# Mutations in a nanobody designed against an N-acetyltransferase

The site on this N-acetyltransferase mixes aliphatic side chains with charged ones, many of them acidic, on a surface made mostly of β-strands. A binder has to cover the nonpolar parts while leaving each nearby charge either exposed to water or paired with a polar partner.

Target sequence: MTIQYLEGKHRFYVPGLAGEPDVAEVTFQREGDNIGIIDHIYVNPNYRGQGIAEHLFELAVEKLKQEGRKIIPVCSYAKVQFERKTHLQHLLVKE

Starting nanobody (VHH): EVQLVESGGGLVQPGGSLRLSCAASGFDFFYTYMSWVRQAPGKGLEWIGRILPLGYTKYNPSLKSLVTISRDNSKNTLYLQMNSLRAEDTATYYCAKLYSYRDDEDGLANIDYWGQGTTVTVSS

Structure prediction before any mutation:
């Protein structure tokens, strides 16, 4: 199966087949001019183990970084990814 | 367990002002989007607005001039300031927790927890 990653205004996603729900997404919000929030990552269970969630996370981080935003990781997946990937931690908003 | 406890409701005269509070517990309030919603007697739910972790707000356009939402992250408390109240503002007001929010979604979407509500009556 070819995995296609598409960009929306507030997400990156993997579309389903015609008439079917999306396979996966990462959603994010913008707070003012300088903050991004990664608040949801979903992957259909039948598609897990293919690196889809990690790729979606990377897409969202890169988009927010290119916009000059610091990041609040709201969802648990995003929190764990920032803990593990020390080279990204400079992008975090401190509590 | 997640708890949202609203307070500050009561009787107020037309043209008056009122501040509602919502005490939150059982979750990381700083990381959480919050909303206010109201329900007038015999009517459906009406979204008032939402607030992001650092205080950015979006309001129902029909209510924007009447309301201000704020949060105090050090006290885990959400606030709703209402001014120039009218009889049509009589309703039960609910504090709500969201698990996510996109700007282009229905204002009532993605609510996973509700408070019990506090009743505001605007009457002469």

All structures here are computed, so every effect on binding is a prediction and not a measurement. Numbering is sequential along each chain and follows no antibody scheme. Target residues are identified as such, and all others belong to the nanobody. Each variant is compared with its parent, the best design up to that point.

1. R102Y replaces a CDR3 arginine that rests against target T27 and lies near the like charge of target R11. The variant ranks worse than the starting design, which remains the parent. It cannot be placed reliably on the target, so its contacts are unknown. The arginine may contribute more than its proximity to another positive charge costs.

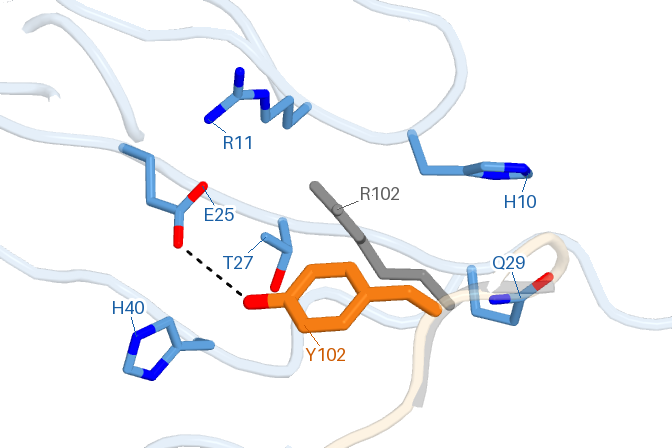
R102Y near target R11, E25 and T27, with the old side chain in gray, the new one in orange and target residues in blue. Dashes in these pictures mark polar contacts in a single prediction; the text counts only contacts that most of the models share.

2. P53N changes a CDR2 proline that sits on target I37 and I72. The mutation is predicted to be harmless but brings no gain, and it is not kept. Asparagine retains only target I72, which F30 now also touches. D28 loses its salt bridge to target K79, and D103 leaves target H10. These changes may roughly offset one another.

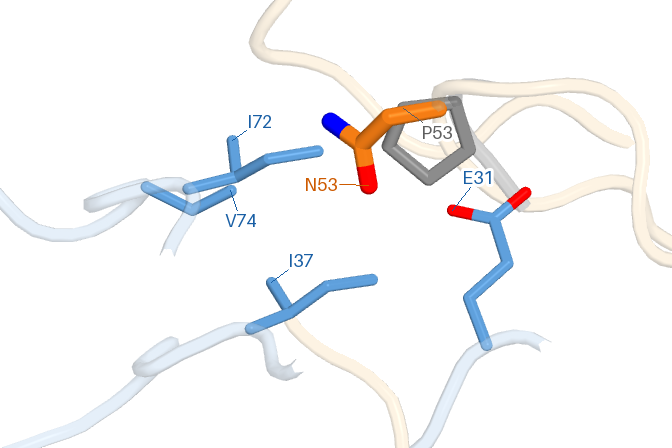
P53N with target I37, I72 and V74.

3. Y99E, S100F and R102T alter CDR3, where Y99 grazes target D39, S100 lies against it, and R102 meets target T27. The modelled interaction gets much weaker, and the variant is dropped. No dependable binding geometry emerges. A new carboxylate or a bulky ring beside target D39 could be unfavorable, as could the loss of the arginine, but the effects cannot be separated.

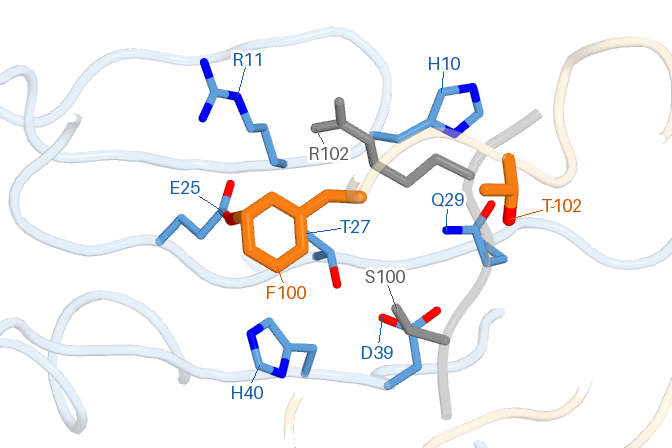
R102T and S100F with target R11, T27, D39 and H40.

4. Y31L and Y56N each replace a tyrosine. In CDR1, Y31 contacts target I72, V74 and K79 and hydrogen-bonds to target E95. In CDR2, Y56 leans on target E31 and bonds to it through the backbone. The pair is predicted to be harmful and is discarded. The variant's placement is uncertain. Leucine lacks the broad ring and hydroxyl of Y31, which may matter, although neither mutation is tested alone.

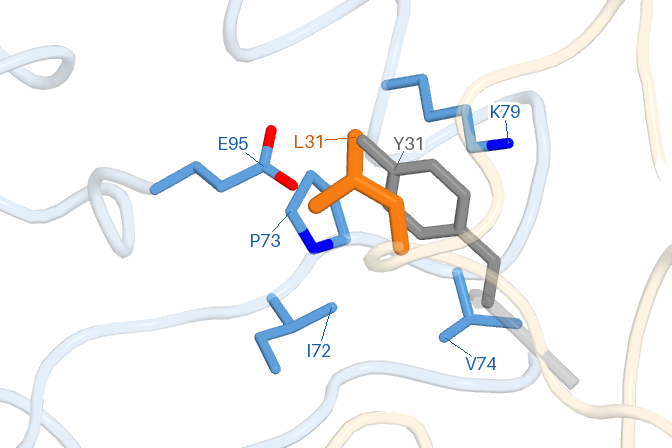
Y31L with target I72, V74, K79 and E95.

5. Y56V and R102Y change the tyrosine on target E31 and the arginine beside target T27 and R11. This combination ranks worse, leaving the parent unchanged. Its complex is too uncertain to interpret. R102Y is unfavorable alone and could account for the result, so little can be inferred about the valine.

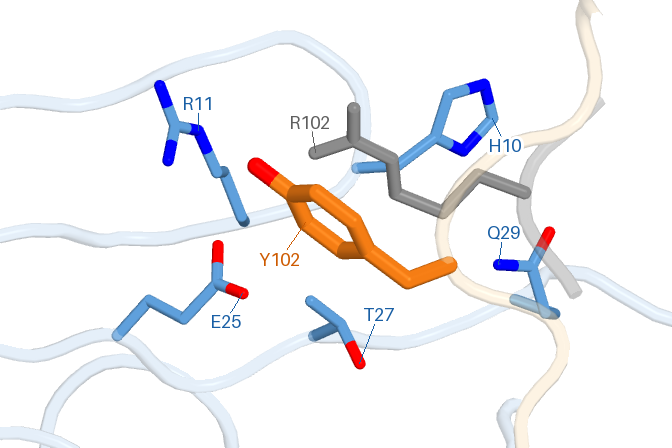
R102Y laid onto the parent's pose, with target R11, E25 and T27.

6. P53N and Y56S replace the proline on target I37 and I72 and the tyrosine on target E31. The modelled interaction gets stronger, and this variant becomes the parent. S56 keeps the backbone hydrogen bond and the close contact with target E31, and adds a side-chain hydrogen bond to it. The other contact changes match variant 2, where P53N alone is neutral, so the gain points to Y56S. Serine's short side chain probably places a hydroxyl where the glutamate can use it.

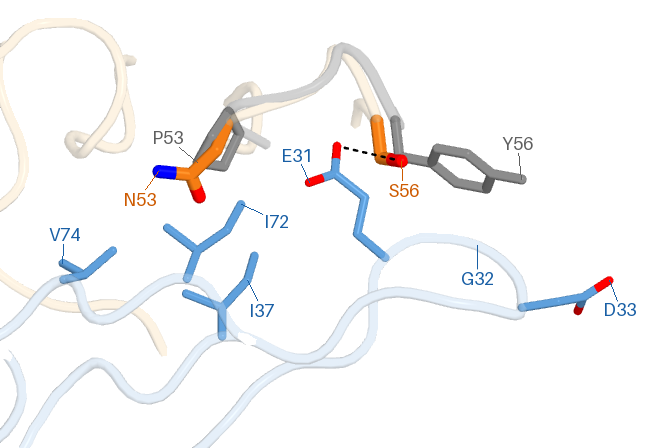
P53N and Y56S with target E31, I37 and I72.

7. Y33L is combined with N110Q. Y33 in CDR1 touches target Q29, I37 and D39 and hydrogen-bonds to the aspartate, while N110 in CDR3 has no persistent partner on the target. Together the mutations are predicted to be helpful, and both are carried forward. L33 meets target V74, and Q110 stays out of steady contact. F30 now reaches target V93, Y31 bonds to that residue's backbone, and S100 touches target H40. A smaller nonpolar residue at position 33 may let CDR1 settle more closely, but a contribution from N110Q is not excluded.

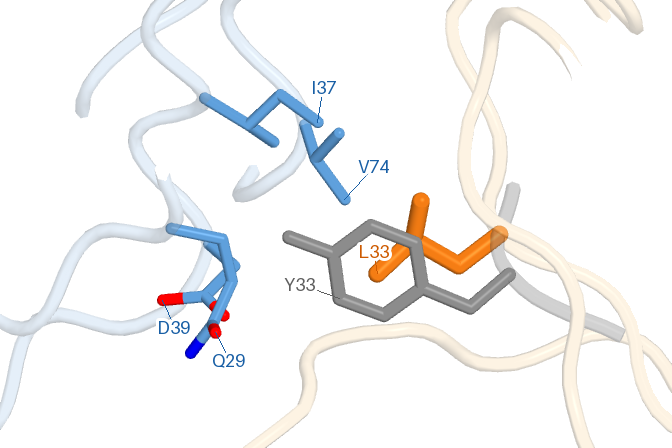
Y33L with target Q29, I37, D39 and V74.

8. S56Y puts tyrosine back in place of the serine that bonds to target E31 through both backbone and side chain. The variant ranks far worse, so serine stays. Tyrosine preserves the backbone bond and still lies against target E31, but the side-chain bond disappears, as does the bond from Y31 to the target V93 backbone. This supports the inference that a compact hydrogen-bond donor suits position 56.

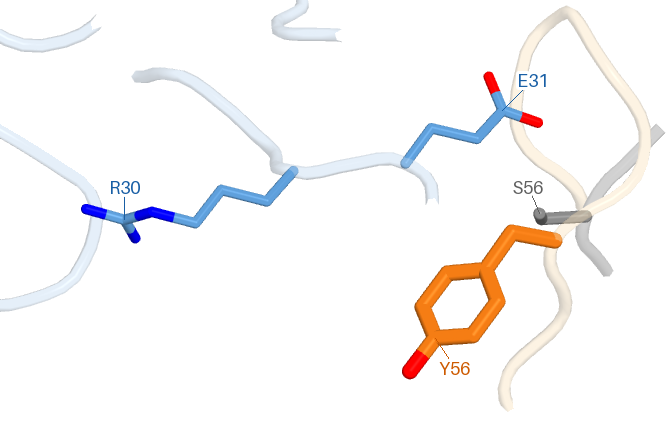
S56Y with target R30 and E31.

9. L54V and S56Y alter CDR2, where L54 contacts target E31 and I35 and both residues hydrogen-bond to the glutamate. The pair is predicted to be very harmful and is not retained. The model finds no convincing arrangement of the complex. S56Y alone is enough for a large drop, which leaves the effect of L54V unresolved.

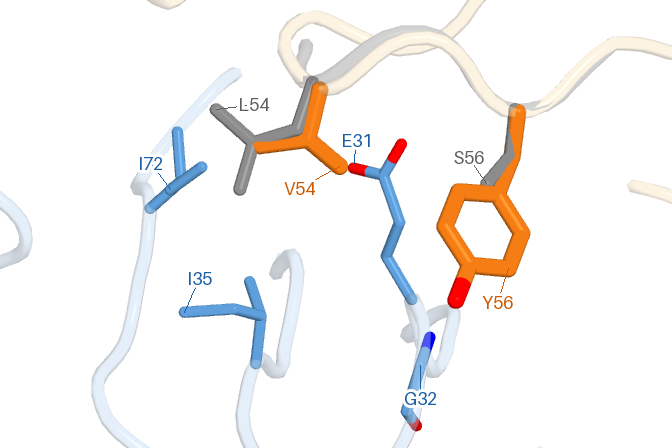
L54V and S56Y laid onto the parent's pose, with target E31, I35 and I72.

10. Y31W exchanges the CDR1 tyrosine that lies against target I72, P73 and K79 and bonds to the target V93 backbone. With tryptophan the modelled interaction gets much weaker, and the parent stands. The new ring's contacts cannot be assigned with confidence. An indole is larger and has no hydroxyl, so it may reproduce neither the fit nor the bonding geometry of tyrosine.

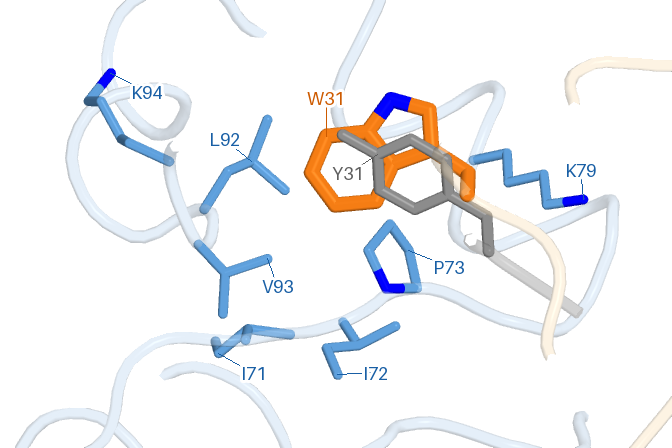
Y31W with target I72, P73, K79 and V93.

11. T32S in CDR1 accompanies S100G and E105L in CDR3. S100 touches and hydrogen-bonds to target H40, whereas T32 and E105 make no lasting target contact. The variant ranks better and becomes the parent. G100 only skims target D39 and H40, and S32 and L105 still lack steady partners. L33 gains target D39 and Y101 gains side-chain contact with target Q29, while Y31 loses its bond to target V93. Glycine may give its neighbors room to approach, but the contacts do not clearly explain the gain, and no single mutation can be credited.

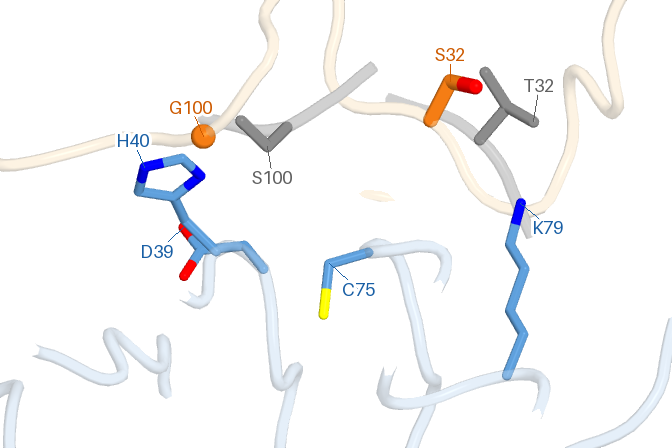
S100G and T32S with target D39, H40, C75 and K79.

12. F30I, L33I and Y101R span CDR1 and CDR3. F30 covers target I72, V93 and E95, and L33 meets target D39 and V74. Y101 rests on target Q29 and makes backbone hydrogen bonds to target Q29 and D39. The set is predicted to be very harmful and is dropped. No reliable complex is obtained. Lost aromatic surface, β-branching at position 33 and the added charge are all possible causes.

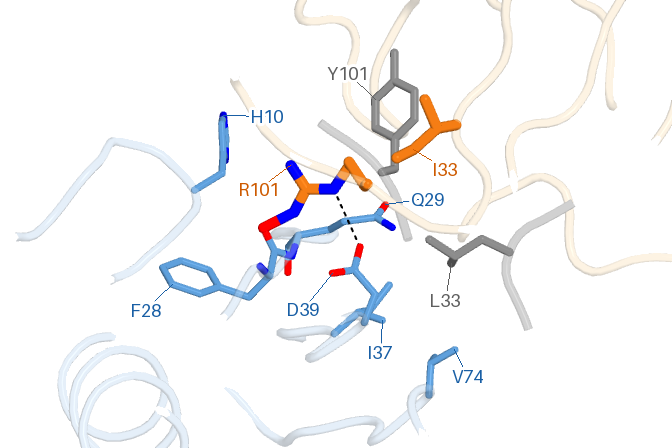
Y101R and L33I with target Q29, I37, D39 and V74.

13. L52Y replaces a CDR2 leucine set among target Q29, E31 and I37. It ranks far worse, and leucine is kept. The variant has no well-defined position on the target. A long, rigid ring plausibly crowds this spot and disturbs the neighboring CDR2 bonds to target E31.

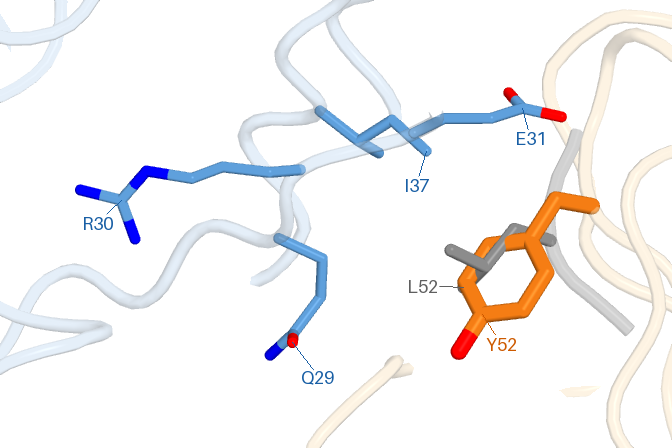
L52Y with target Q29, E31 and I37.

14. Y101L changes the CDR3 residue whose side chain lies on target Q29 and whose backbone bonds to target Q29 and D39. The modelled interaction is essentially unchanged, and the parent is retained. Leucine preserves all these contacts, although L33 loses target D39 and L52 loses target Q29. Position 101 appears to act largely through its backbone and not to need a ring.

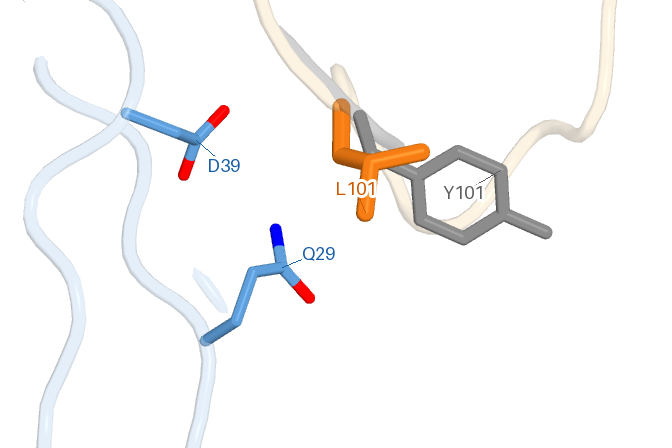
Y101L with target Q29 and D39.

15. L33Y, N53D and L54T are made together. L33 touches target D39 and V74, and N53 touches target I37 and I72. L54 spans target E31, I35 and I72, with a backbone bond to the glutamate. The result ranks far worse and is set aside. Its binding mode is unresolved. Placing a charge and a small polar residue against the target's isoleucines is probably costly, and the tyrosine may add to that cost.

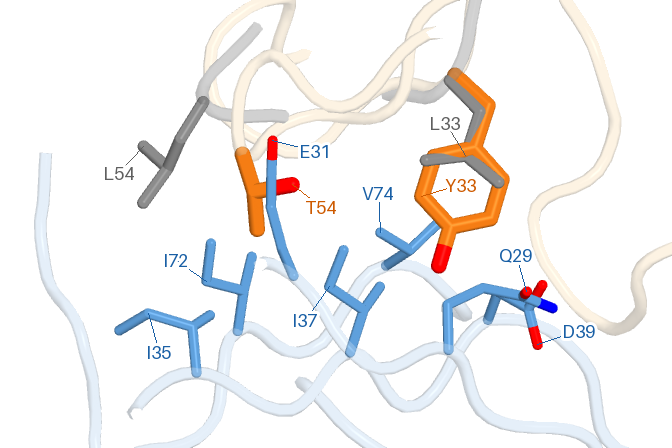
L33Y and L54T laid onto the parent's pose, with target E31, I35, D39, I72 and V74.

16. L54N alters only the leucine lying across target E31, I35 and I72. The mutation is predicted to be very harmful, so L54 remains. The model gives no trustworthy contacts for the variant. Asparagine is close to leucine in shape but polar, which suggests that this position depends on hydrophobic contact with the isoleucines.

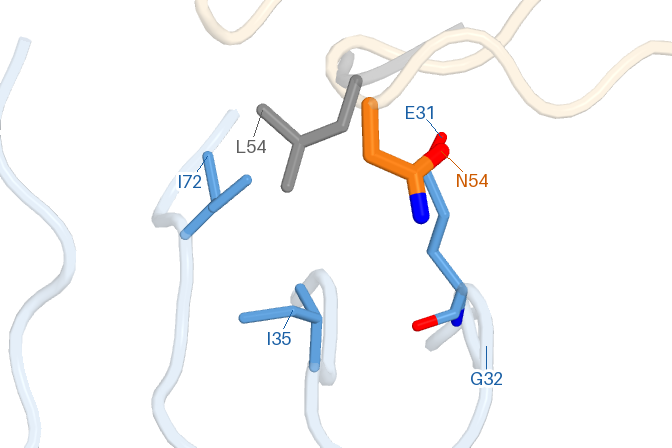
L54N with target E31, I35 and I72.

17. N53P returns proline to the position where asparagine contacts target I37 and I72. The modelled interaction gets stronger, and the mutation is kept. Proline touches the same residues, so its contact partners do not explain the gain. Its rigid, nonpolar ring may steady CDR2 against the isoleucines. Because the reverse exchange is neutral in variant 2, any such benefit seems to depend on the other mutations now present.

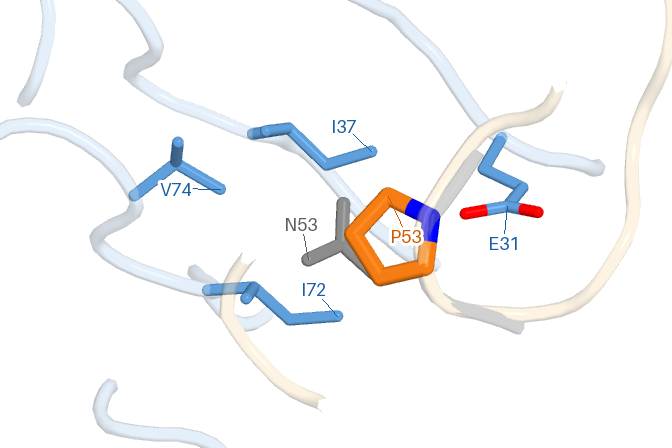
N53P with target I37, I72 and V74.

Variant 17 is the best design overall. It ranks far better than the start, and its interface is predicted with confidence. It carries T32S, Y33L, Y56S, S100G, E105L and N110Q.

Final sequence: EVQLVESGGGLVQPGGSLRLSCAASGFDFFYSLMSWVRQAPGKGLEWIGRILPLGSTKYNPSLKSLVTISRDNSKNTLYLQMNSLRAEDTATYYCAKLYGYRDDLDGLAQIDYWGQGTTVTVSS

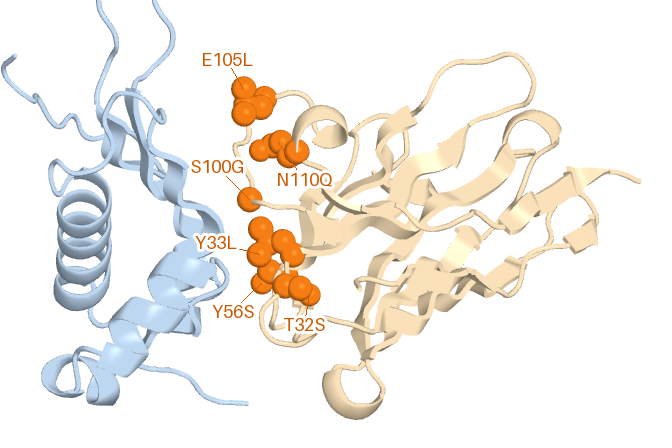
The final complex, with the target in pale blue, the nanobody in pale orange and the side chains that differ from the start as orange spheres.

The predictions favor a binder that covers the target's I35, I37 and I72 with moderately sized nonpolar side chains, here L52, P53 and L54. Beside this patch, target E31 takes hydrogen bonds from the backbone of residues 54 to 56 and from the small hydroxyl side chain of S56, the best-supported improvement over the start. In CDR1, the favored design has F30 on target I72, V93 and E95, and Y31 on target I72, P73 and K79 with a bond to the target E95 backbone. D28 pairs with target K79. L33 meets target D39 and V74, although its predicted benefit is seen only together with N110Q.

In CDR3, the models favor backbone bonds from position 101 to target Q29 and D39, which either tyrosine or leucine can supply. Arginine is preferred to tyrosine at position 102, where it forms a salt bridge with target E25 in the final model despite the nearby target R11. The changes to avoid, on these predictions, are larger rings at positions 31, 52 and 56 and a polar side chain at position 54.